# Mutating a nanobody against a HigA2-like protein

The target is a HigA2-like helix-turn-helix domain-containing protein from Burkholderia.

Target sequence: MKRRSSHRRAGRPPAESDSDFDLDLADEAMLAAKSRFVQKLNMLMATYGLSEAEAAAIAEMVRPPDTPAQRERLRNVSLDQLIMTLMSFGQHVEIVVTPAERPGLTGITVSA

Starting nanobody, numbered sequentially along the chain: QLQLVESGGGLVQPGGSLRLSCEASGFTFNSLFMAWYRQAPGKQRELVAFIFPAGLKYYADSVKGRFTISRDNAKNTVYLQMNSLRPEDTAIYYCAKAVVTSSGRVEHYWGKGTPVTVSS

Computed backbone of the complex, before any changes:
């Protein structure tokens, strides 16, 4: 990022502007949220008599996204399809949007 | 009362394509997902793909990028588009529907199967 004119950050290397929405942090927050929904789906499916192959397929989605390939697979999972799938298992999904408590503390919390 | 009828199987050369269809008739409550399995001679039946009612999908690693599962709710039909077919895809392909019973357990209902042969 190029510095311009009177923008100052004394005593530290320049960082990306704190006023800009950080797309990398937003991506991480979305992946974390999807992971929580997938974990809930896996927990629900574990209570059923799935075939071993079906259970293994769903369990693969809940693996921590530790590799770029795992992260990309999770990124390609549709959040609205995840939510609708959870509803088909009798879940009630409540979405509450509130102002961030402090500037820069935007994020997504999943309490599933 | 629930019946699943597969169609679209046949003989095709390596690199070819087929589209399998599975039409469901009859009524069920608590449908969980629909799936395609396959069973080659002398092997165990293996999962190929499944699709939830809302469209969320899963594929076995051996078919990712080559096969696509889809659904047409108006026709009560699930499809498996199979591209870039290989001899190892030769199998009887079965449609299955997973439903949740009143006891909270999953039961699978199976079609009779449609044979697919990939051979030169």

All structures and changes in binding are computed predictions, and none has been checked by experiment.

## Round 1: L56P

The CDR2 mutation L56P is predicted to be neutral. Leucine rests against target L82, whereas proline meets target M61 and M84, and several other binder contacts rearrange. One nonpolar contact patch appears to substitute for another, suggesting some freedom of shape here. The starting design remains the baseline.

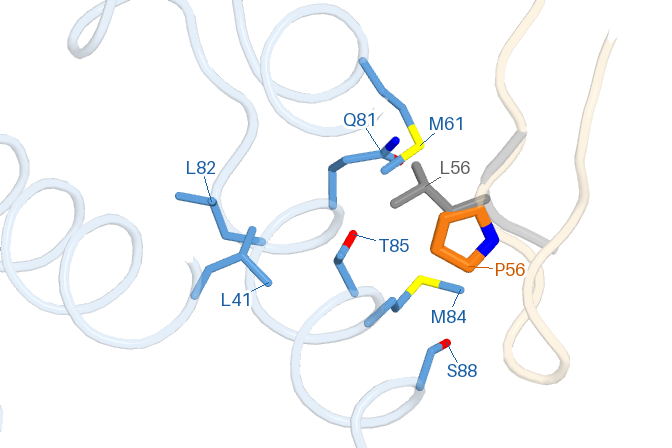
L56P near target M61, L82 and M84, with the old side chain gray, the new one orange and target residues blue. Here and below, any dashes link polar atoms that lie close in one sampled model; the discussion ignores those that don't recur across predictions.

## Round 2: F33Y + G55L

With F33Y in CDR1 and G55L in CDR2, computed binding goes down. In the baseline, F33 lies against target M45, L50 and E54, while G55 only grazes target Q81. The variant cannot be placed reliably on the target. Both mutations add bulk, so crowding is plausible, but neither can be singled out. Both are discarded.

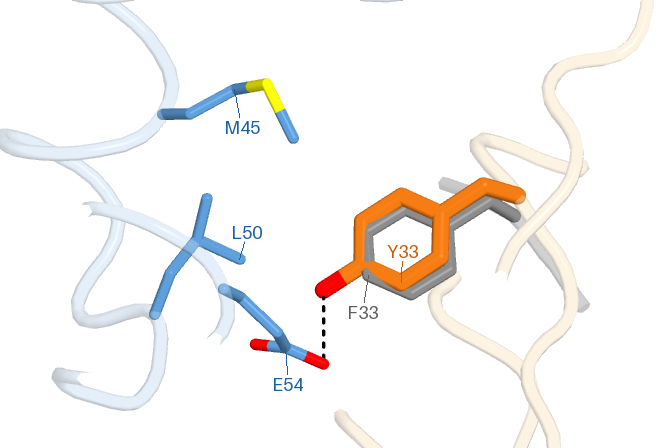
F33Y beside target M45, L50 and E54.

## Round 3: G104P

G104P, in CDR3, leaves predicted affinity about the same. Glycine makes only glancing contact with target T47 and Y48, and the proline ring settles against that tyrosine. Other contacts come and go: binder F52 gains target I58, for example, while binder Y58 loses target M61. These changes may cancel out, and the baseline keeps glycine.

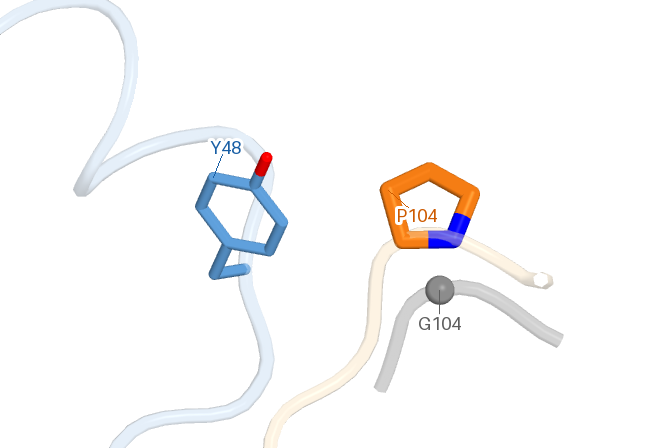
G104P next to target Y48.

## Round 4: G104R + V106A

The CDR3 pair G104R + V106A is superior to the baseline by the score. Arginine, like glycine before it, hardly reaches target T47 and Y48. Alanine preserves valine's packing against target Y48 and adds a hydrogen bond between their backbones.

A smaller side chain may let the two main chains approach more closely, although the effects of the two mutations cannot be separated. Both enter the baseline.

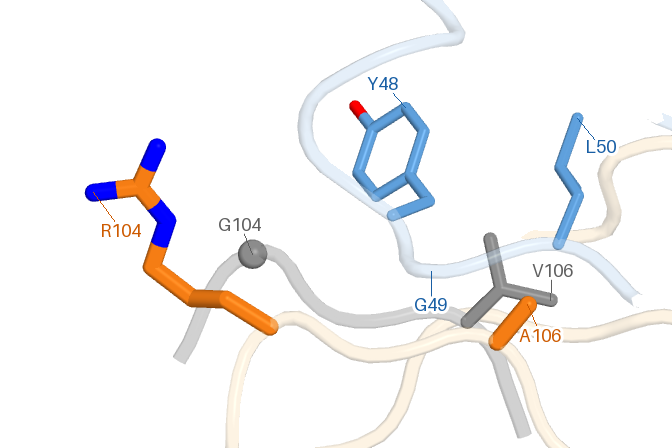
G104R + V106A with target Y48, G49 and L50.

## Round 5: F52Y + G55N

Predicted affinity is much lower with F52Y + G55N, both in CDR2. The baseline's F52 sits in a largely hydrophobic patch formed by target L41, M45, T85 and F89, while its G55 skims target Q81. No dependable binding pose emerges for the variant. Burying a tyrosine hydroxyl could be costly, as could losing glycine's backbone freedom. The pair is dropped.

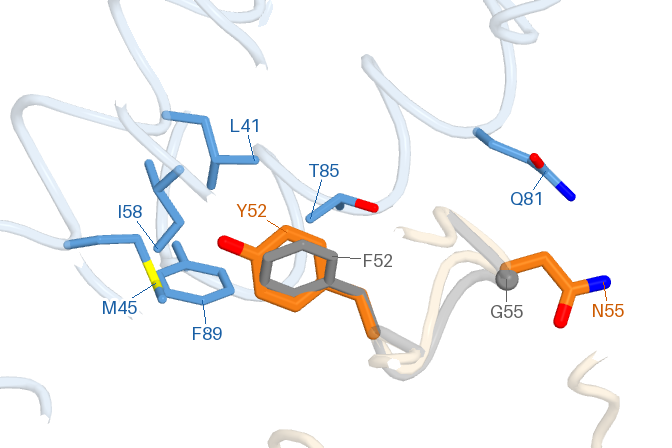
F52Y + G55N laid onto the baseline pose, among target L41, M45, I58, Q81, T85 and F89.

## Round 6: F52G + R105L

Combining F52G in CDR2 with R105L in CDR3 is expected to hurt greatly. Glycine removes the whole side chain from the hydrophobic patch, while leucine replaces a charged residue that only brushes target T47, Y48 and G49. The missing ring is the likelier cause, but with two mutations and an uncertain pose this remains an inference. Neither is kept.

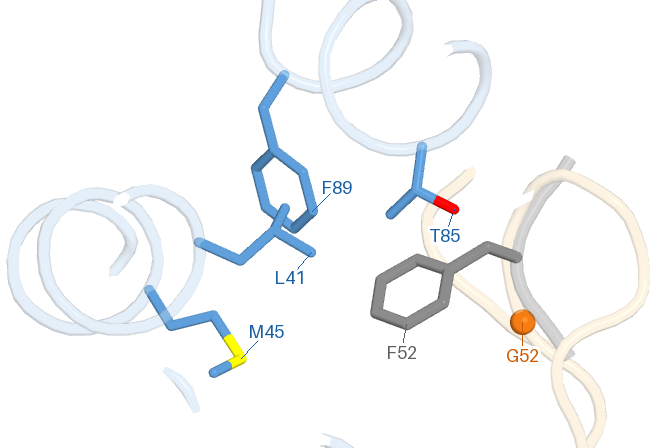
F52G with target L41, M45, T85 and F89.

## Round 7: F52S

F52S on its own is predicted to be strongly deleterious. Serine is small and polar, a poor substitute for a ring that spans target L41, M45, T85 and F89, and the variant has no convincing placement. This time the loss can be assigned to binder position 52, which appears to need substantial nonpolar bulk. Phenylalanine stays.

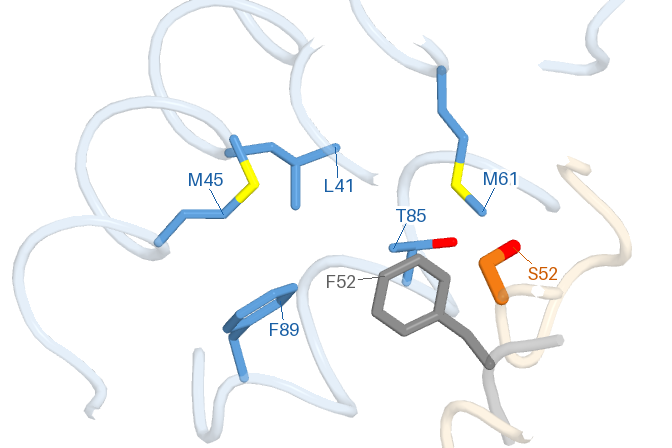
F52S among target L41, M45, M61, T85 and F89.

## Round 8: F33A

Computed binding goes up with F33A in CDR1. Phenylalanine contacts target M45, L50 and E54, whereas alanine scarcely reaches L50. Its neighbors take over: binder F50 gains target M45 and E54, and binder H108 gains target L50, although some packing elsewhere is lost.

The large ring may have kept other side chains from fitting well. A residue can touch the target extensively and still be worth shrinking. F33A is carried forward.

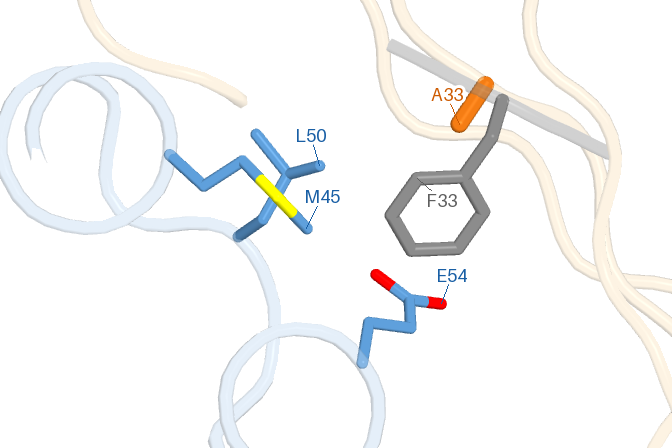
F33A beside target M45, L50 and E54.

## Round 9: F52L + Y58F

The CDR2 combination F52L + Y58F is far inferior by the score. In the baseline, F52 occupies the hydrophobic patch and Y58 leans on target A57. The variant's pose is too uncertain to supply new contacts. Leucine is nonpolar but lacks the broad face of phenylalanine, which could matter, though this round cannot distinguish that from loss of the tyrosine hydroxyl. The baseline is unchanged.

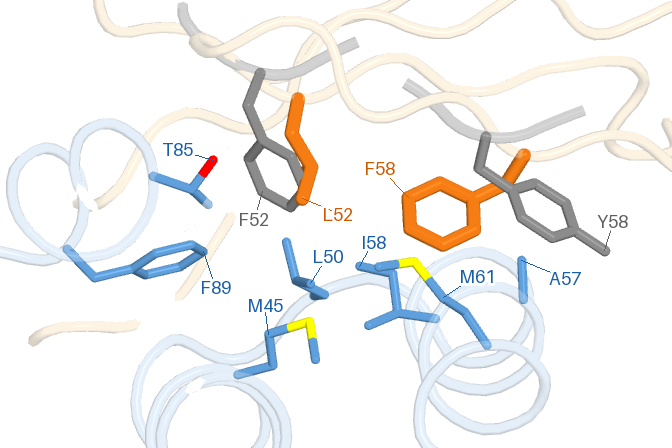
F52L + Y58F near target M45, A57, I58, M61, T85 and F89.

## Round 10: Y58F

Taken alone, Y58F is predicted to be beneficial. Where tyrosine rests only on target A57, phenylalanine also reaches target I58 and M61. Removing the hydroxyl probably lets the ring sit more comfortably on this nonpolar stretch of helix. Binder A106 also gains contact with target L50.

Y58F joins the baseline. The result points to F52L as the liability in round 9 and shows how a pair can conceal a useful mutation.

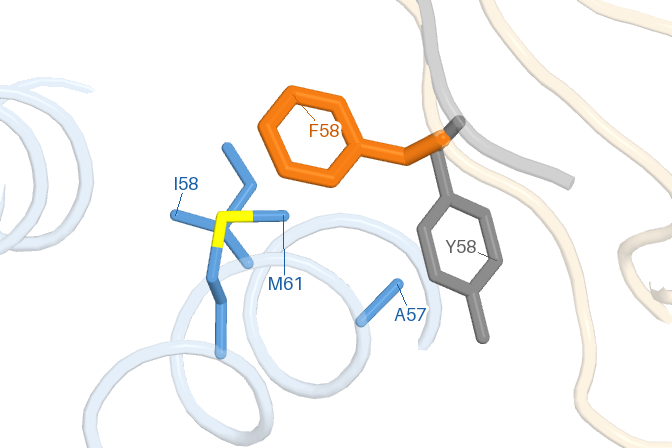
Y58F against target A57, I58 and M61.

## Round 11: L56H

With L56H in CDR2, computed binding goes down sharply. Leucine now lies against target L82 and T85, and the histidine variant yields no trustworthy pose. Since nonpolar proline is tolerated in round 1, the difficulty may be the polarity or shape of the imidazole ring. Leucine is retained.

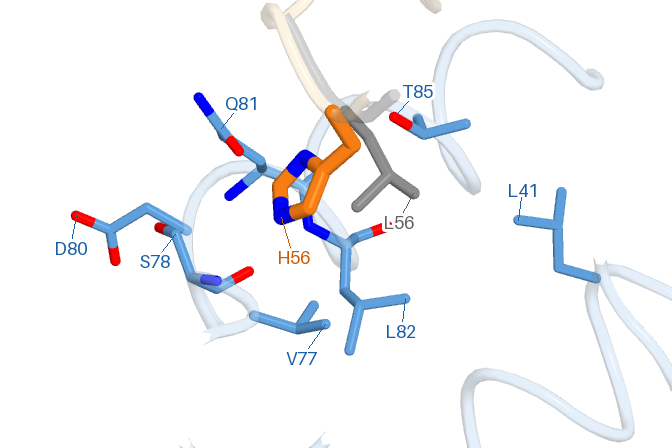
L56H laid onto the baseline pose, near target L41, V77, Q81, L82 and T85.

## Round 12: R104P

The CDR3 mutation R104P gives much lower predicted affinity. Arginine has only marginal contact with target T47 and Y48, and the variant cannot be positioned with confidence, so the contacts do not explain the loss.

Proline is neutral in round 3, but there it replaces glycine in a loop that still carries V106. Its rigidity may suit the present loop less well, or arginine may contribute something the contacts miss. R104 stays.

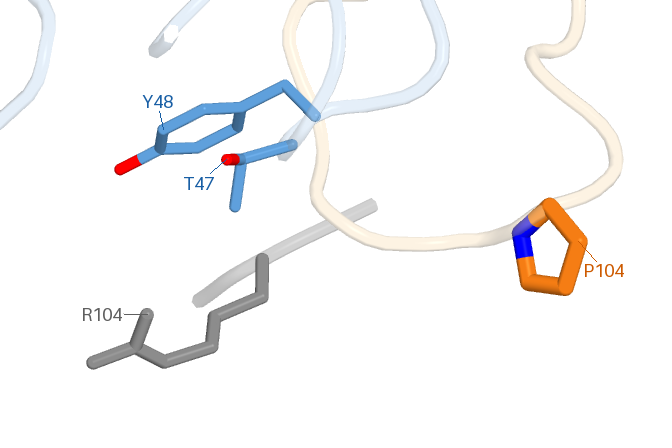
R104P laid onto the baseline pose, beside target T47 and Y48.

## Round 13: H108N

H108N, in CDR3, is expected to hurt substantially. Histidine presses against target L50 and hydrogen-bonds to target E54, while the shorter asparagine only just reaches target S51 and E54. The pose shifts, separating binder L32 from target Y48 and F89, and binder F50 from target M45.

A new salt bridge between binder D61 and target R73 evidently does not compensate. Position 108 seems to help hold the binder's orientation, and the mutation is rejected.

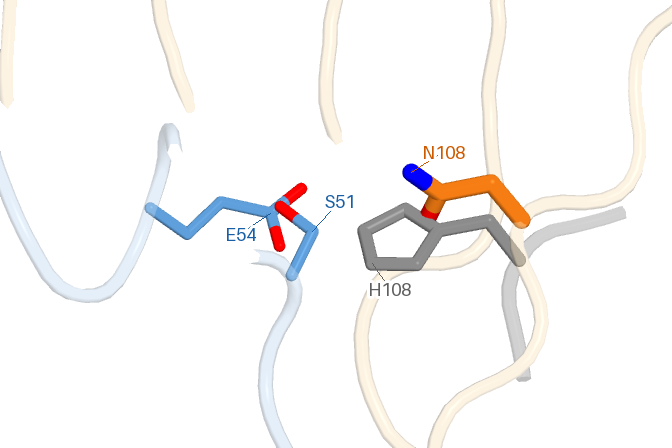
H108N with target S51 and E54, the old binder laid onto the new pose.

## Round 14: L56N

L56N is far inferior to the baseline by the score. Asparagine is close to leucine in size, but it would put a polar amide where a hydrocarbon meets target L82 and T85. No reliable pose is found. Together with the proline and histidine results, this suggests that nonpolar character matters more than exact shape at this CDR2 position. The baseline keeps L56.

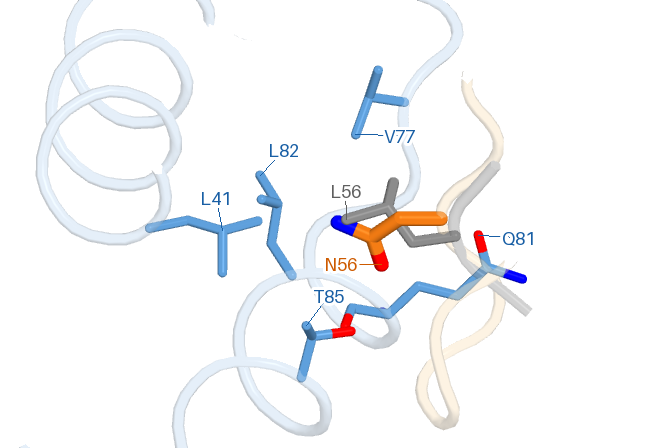
L56N laid onto the baseline pose, among target L41, V77, Q81, L82 and T85.

## Round 15: H108Y

Predicted affinity is higher with H108Y. Tyrosine preserves histidine's contact with target L50 and its hydrogen bond to target E54. It also packs against E54 and forms a hydrogen bond to the backbone of target S51, while binder L56 loses touch with target T85.

A longer aromatic side chain with a polar tip appears to suit this mixed surface, supplying the reach and packing area that asparagine lacks. H108Y becomes part of the baseline.

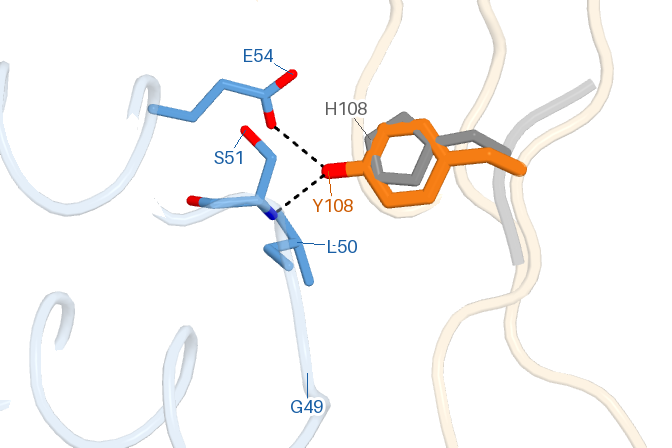
H108Y with target G49, L50, S51 and E54.

## Round 16: L32N

In CDR1, L32N is predicted to be highly deleterious. Leucine touches the aromatic side chains of target Y48 and F89, but asparagine makes no persistent contact. The backbone hydrogen bond between binder A106 and target Y48 also disappears. An amide is probably a poor partner for these rings, and the disturbance seems to extend to CDR3. The mutation is set aside.

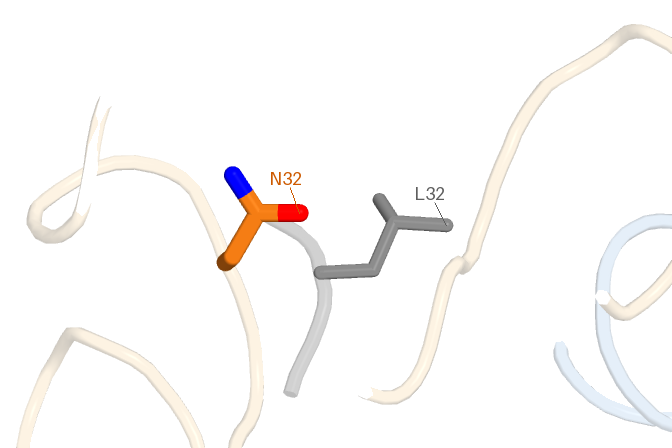
L32N with the old binder laid onto the new pose and no target residue near enough to draw.

## Round 17: L32Y

Computed binding goes down steeply with L32Y. Tyrosine might seem a natural partner for target Y48 and F89, yet it loses both of leucine's contacts and finds no lasting replacement. Binder F50 also loses target A57. Taken with L32N, this suggests a site suited to a compact, nonpolar side chain. L32 remains.

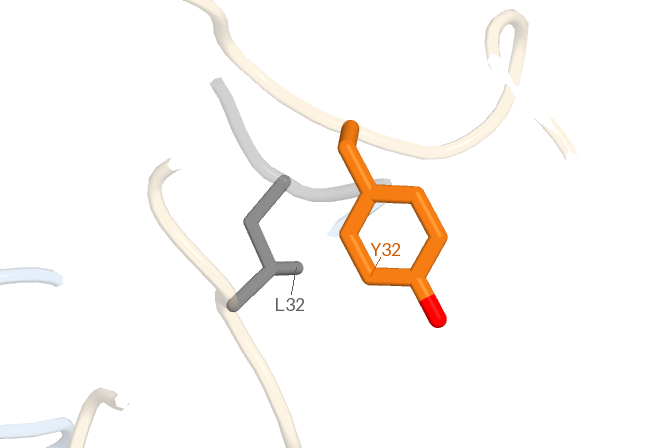
L32Y with the old binder laid onto the new pose and no target residue within drawing range.

## Round 18: F52L

As a single mutation, F52L gives lower predicted affinity. Phenylalanine contacts target L41, M45, I58, T85 and F89, of which leucine keeps only T85. Binder P53 gains target S88, apparently too little to make up the difference. Hydrophobicity alone seems insufficient here without the reach and flat face of the ring. The baseline retains F52.

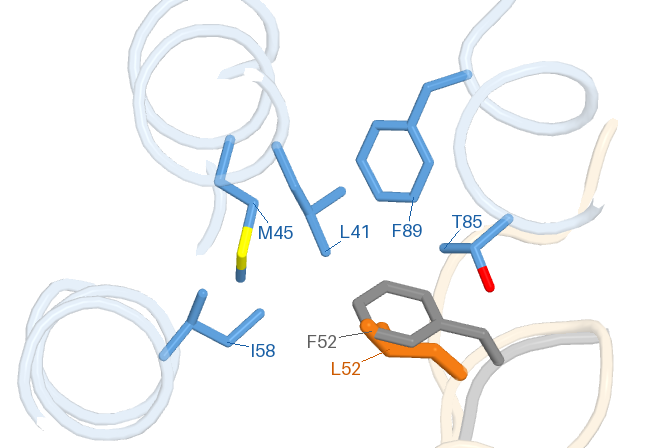
F52L among target L41, M45, I58, T85 and F89.

## The final design: F33A + Y58F + G104R + V106A + H108Y

The best design is the baseline established in round 15. It is far superior to the starting nanobody by the score, and its interface is predicted with confidence.

Final sequence: QLQLVESGGGLVQPGGSLRLSCEASGFTFNSLAMAWYRQAPGKQRELVAFIFPAGLKFYADSVKGRFTISRDNAKNTVYLQMNSLRPEDTAIYYCAKAVVTSSRRAEYYWGKGTPVTVSS

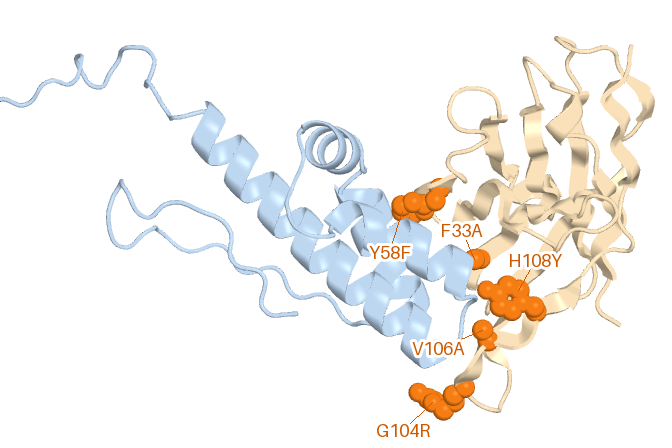
The final complex, with the target pale blue, the binder pale orange and the side chains of F33A + Y58F + G104R + V106A + H108Y as orange spheres.

## What this target wants from a binder

The predictions favor a nonpolar CDR2 surface laid across the target's helices. At its center is phenylalanine at binder position 52, against target L41, M45, I58, T85 and F89. Binder F50 and F58 extend the aromatic surface, with F58 covering target I58 and M61. Position 56 favors a nonpolar residue near target L82. In CDR1, leucine at 32 suits target Y48 and F89, while alanine at 33 appears to leave its neighbors room.

The favored polar contacts gather around target T47 to E54. Binder Y108 and framework Y37 both hydrogen-bond to target S51 and E54, and binder R105 bonds to the backbone of target T47. Binder A106, favored together with R104, pairs its backbone with that of target Y48.

The predictions argue against replacing the binder's F52, putting polar side chains at 56, exchanging L32 for an amide or a bulky phenol, and shortening 108 to asparagine. Proline at 104 is also disfavored once the loop carries R104 and A106. Overall, they favor closely fitted hydrophobic side chains, with hydroxyl groups placed where the target offers a hydrogen-bonding partner.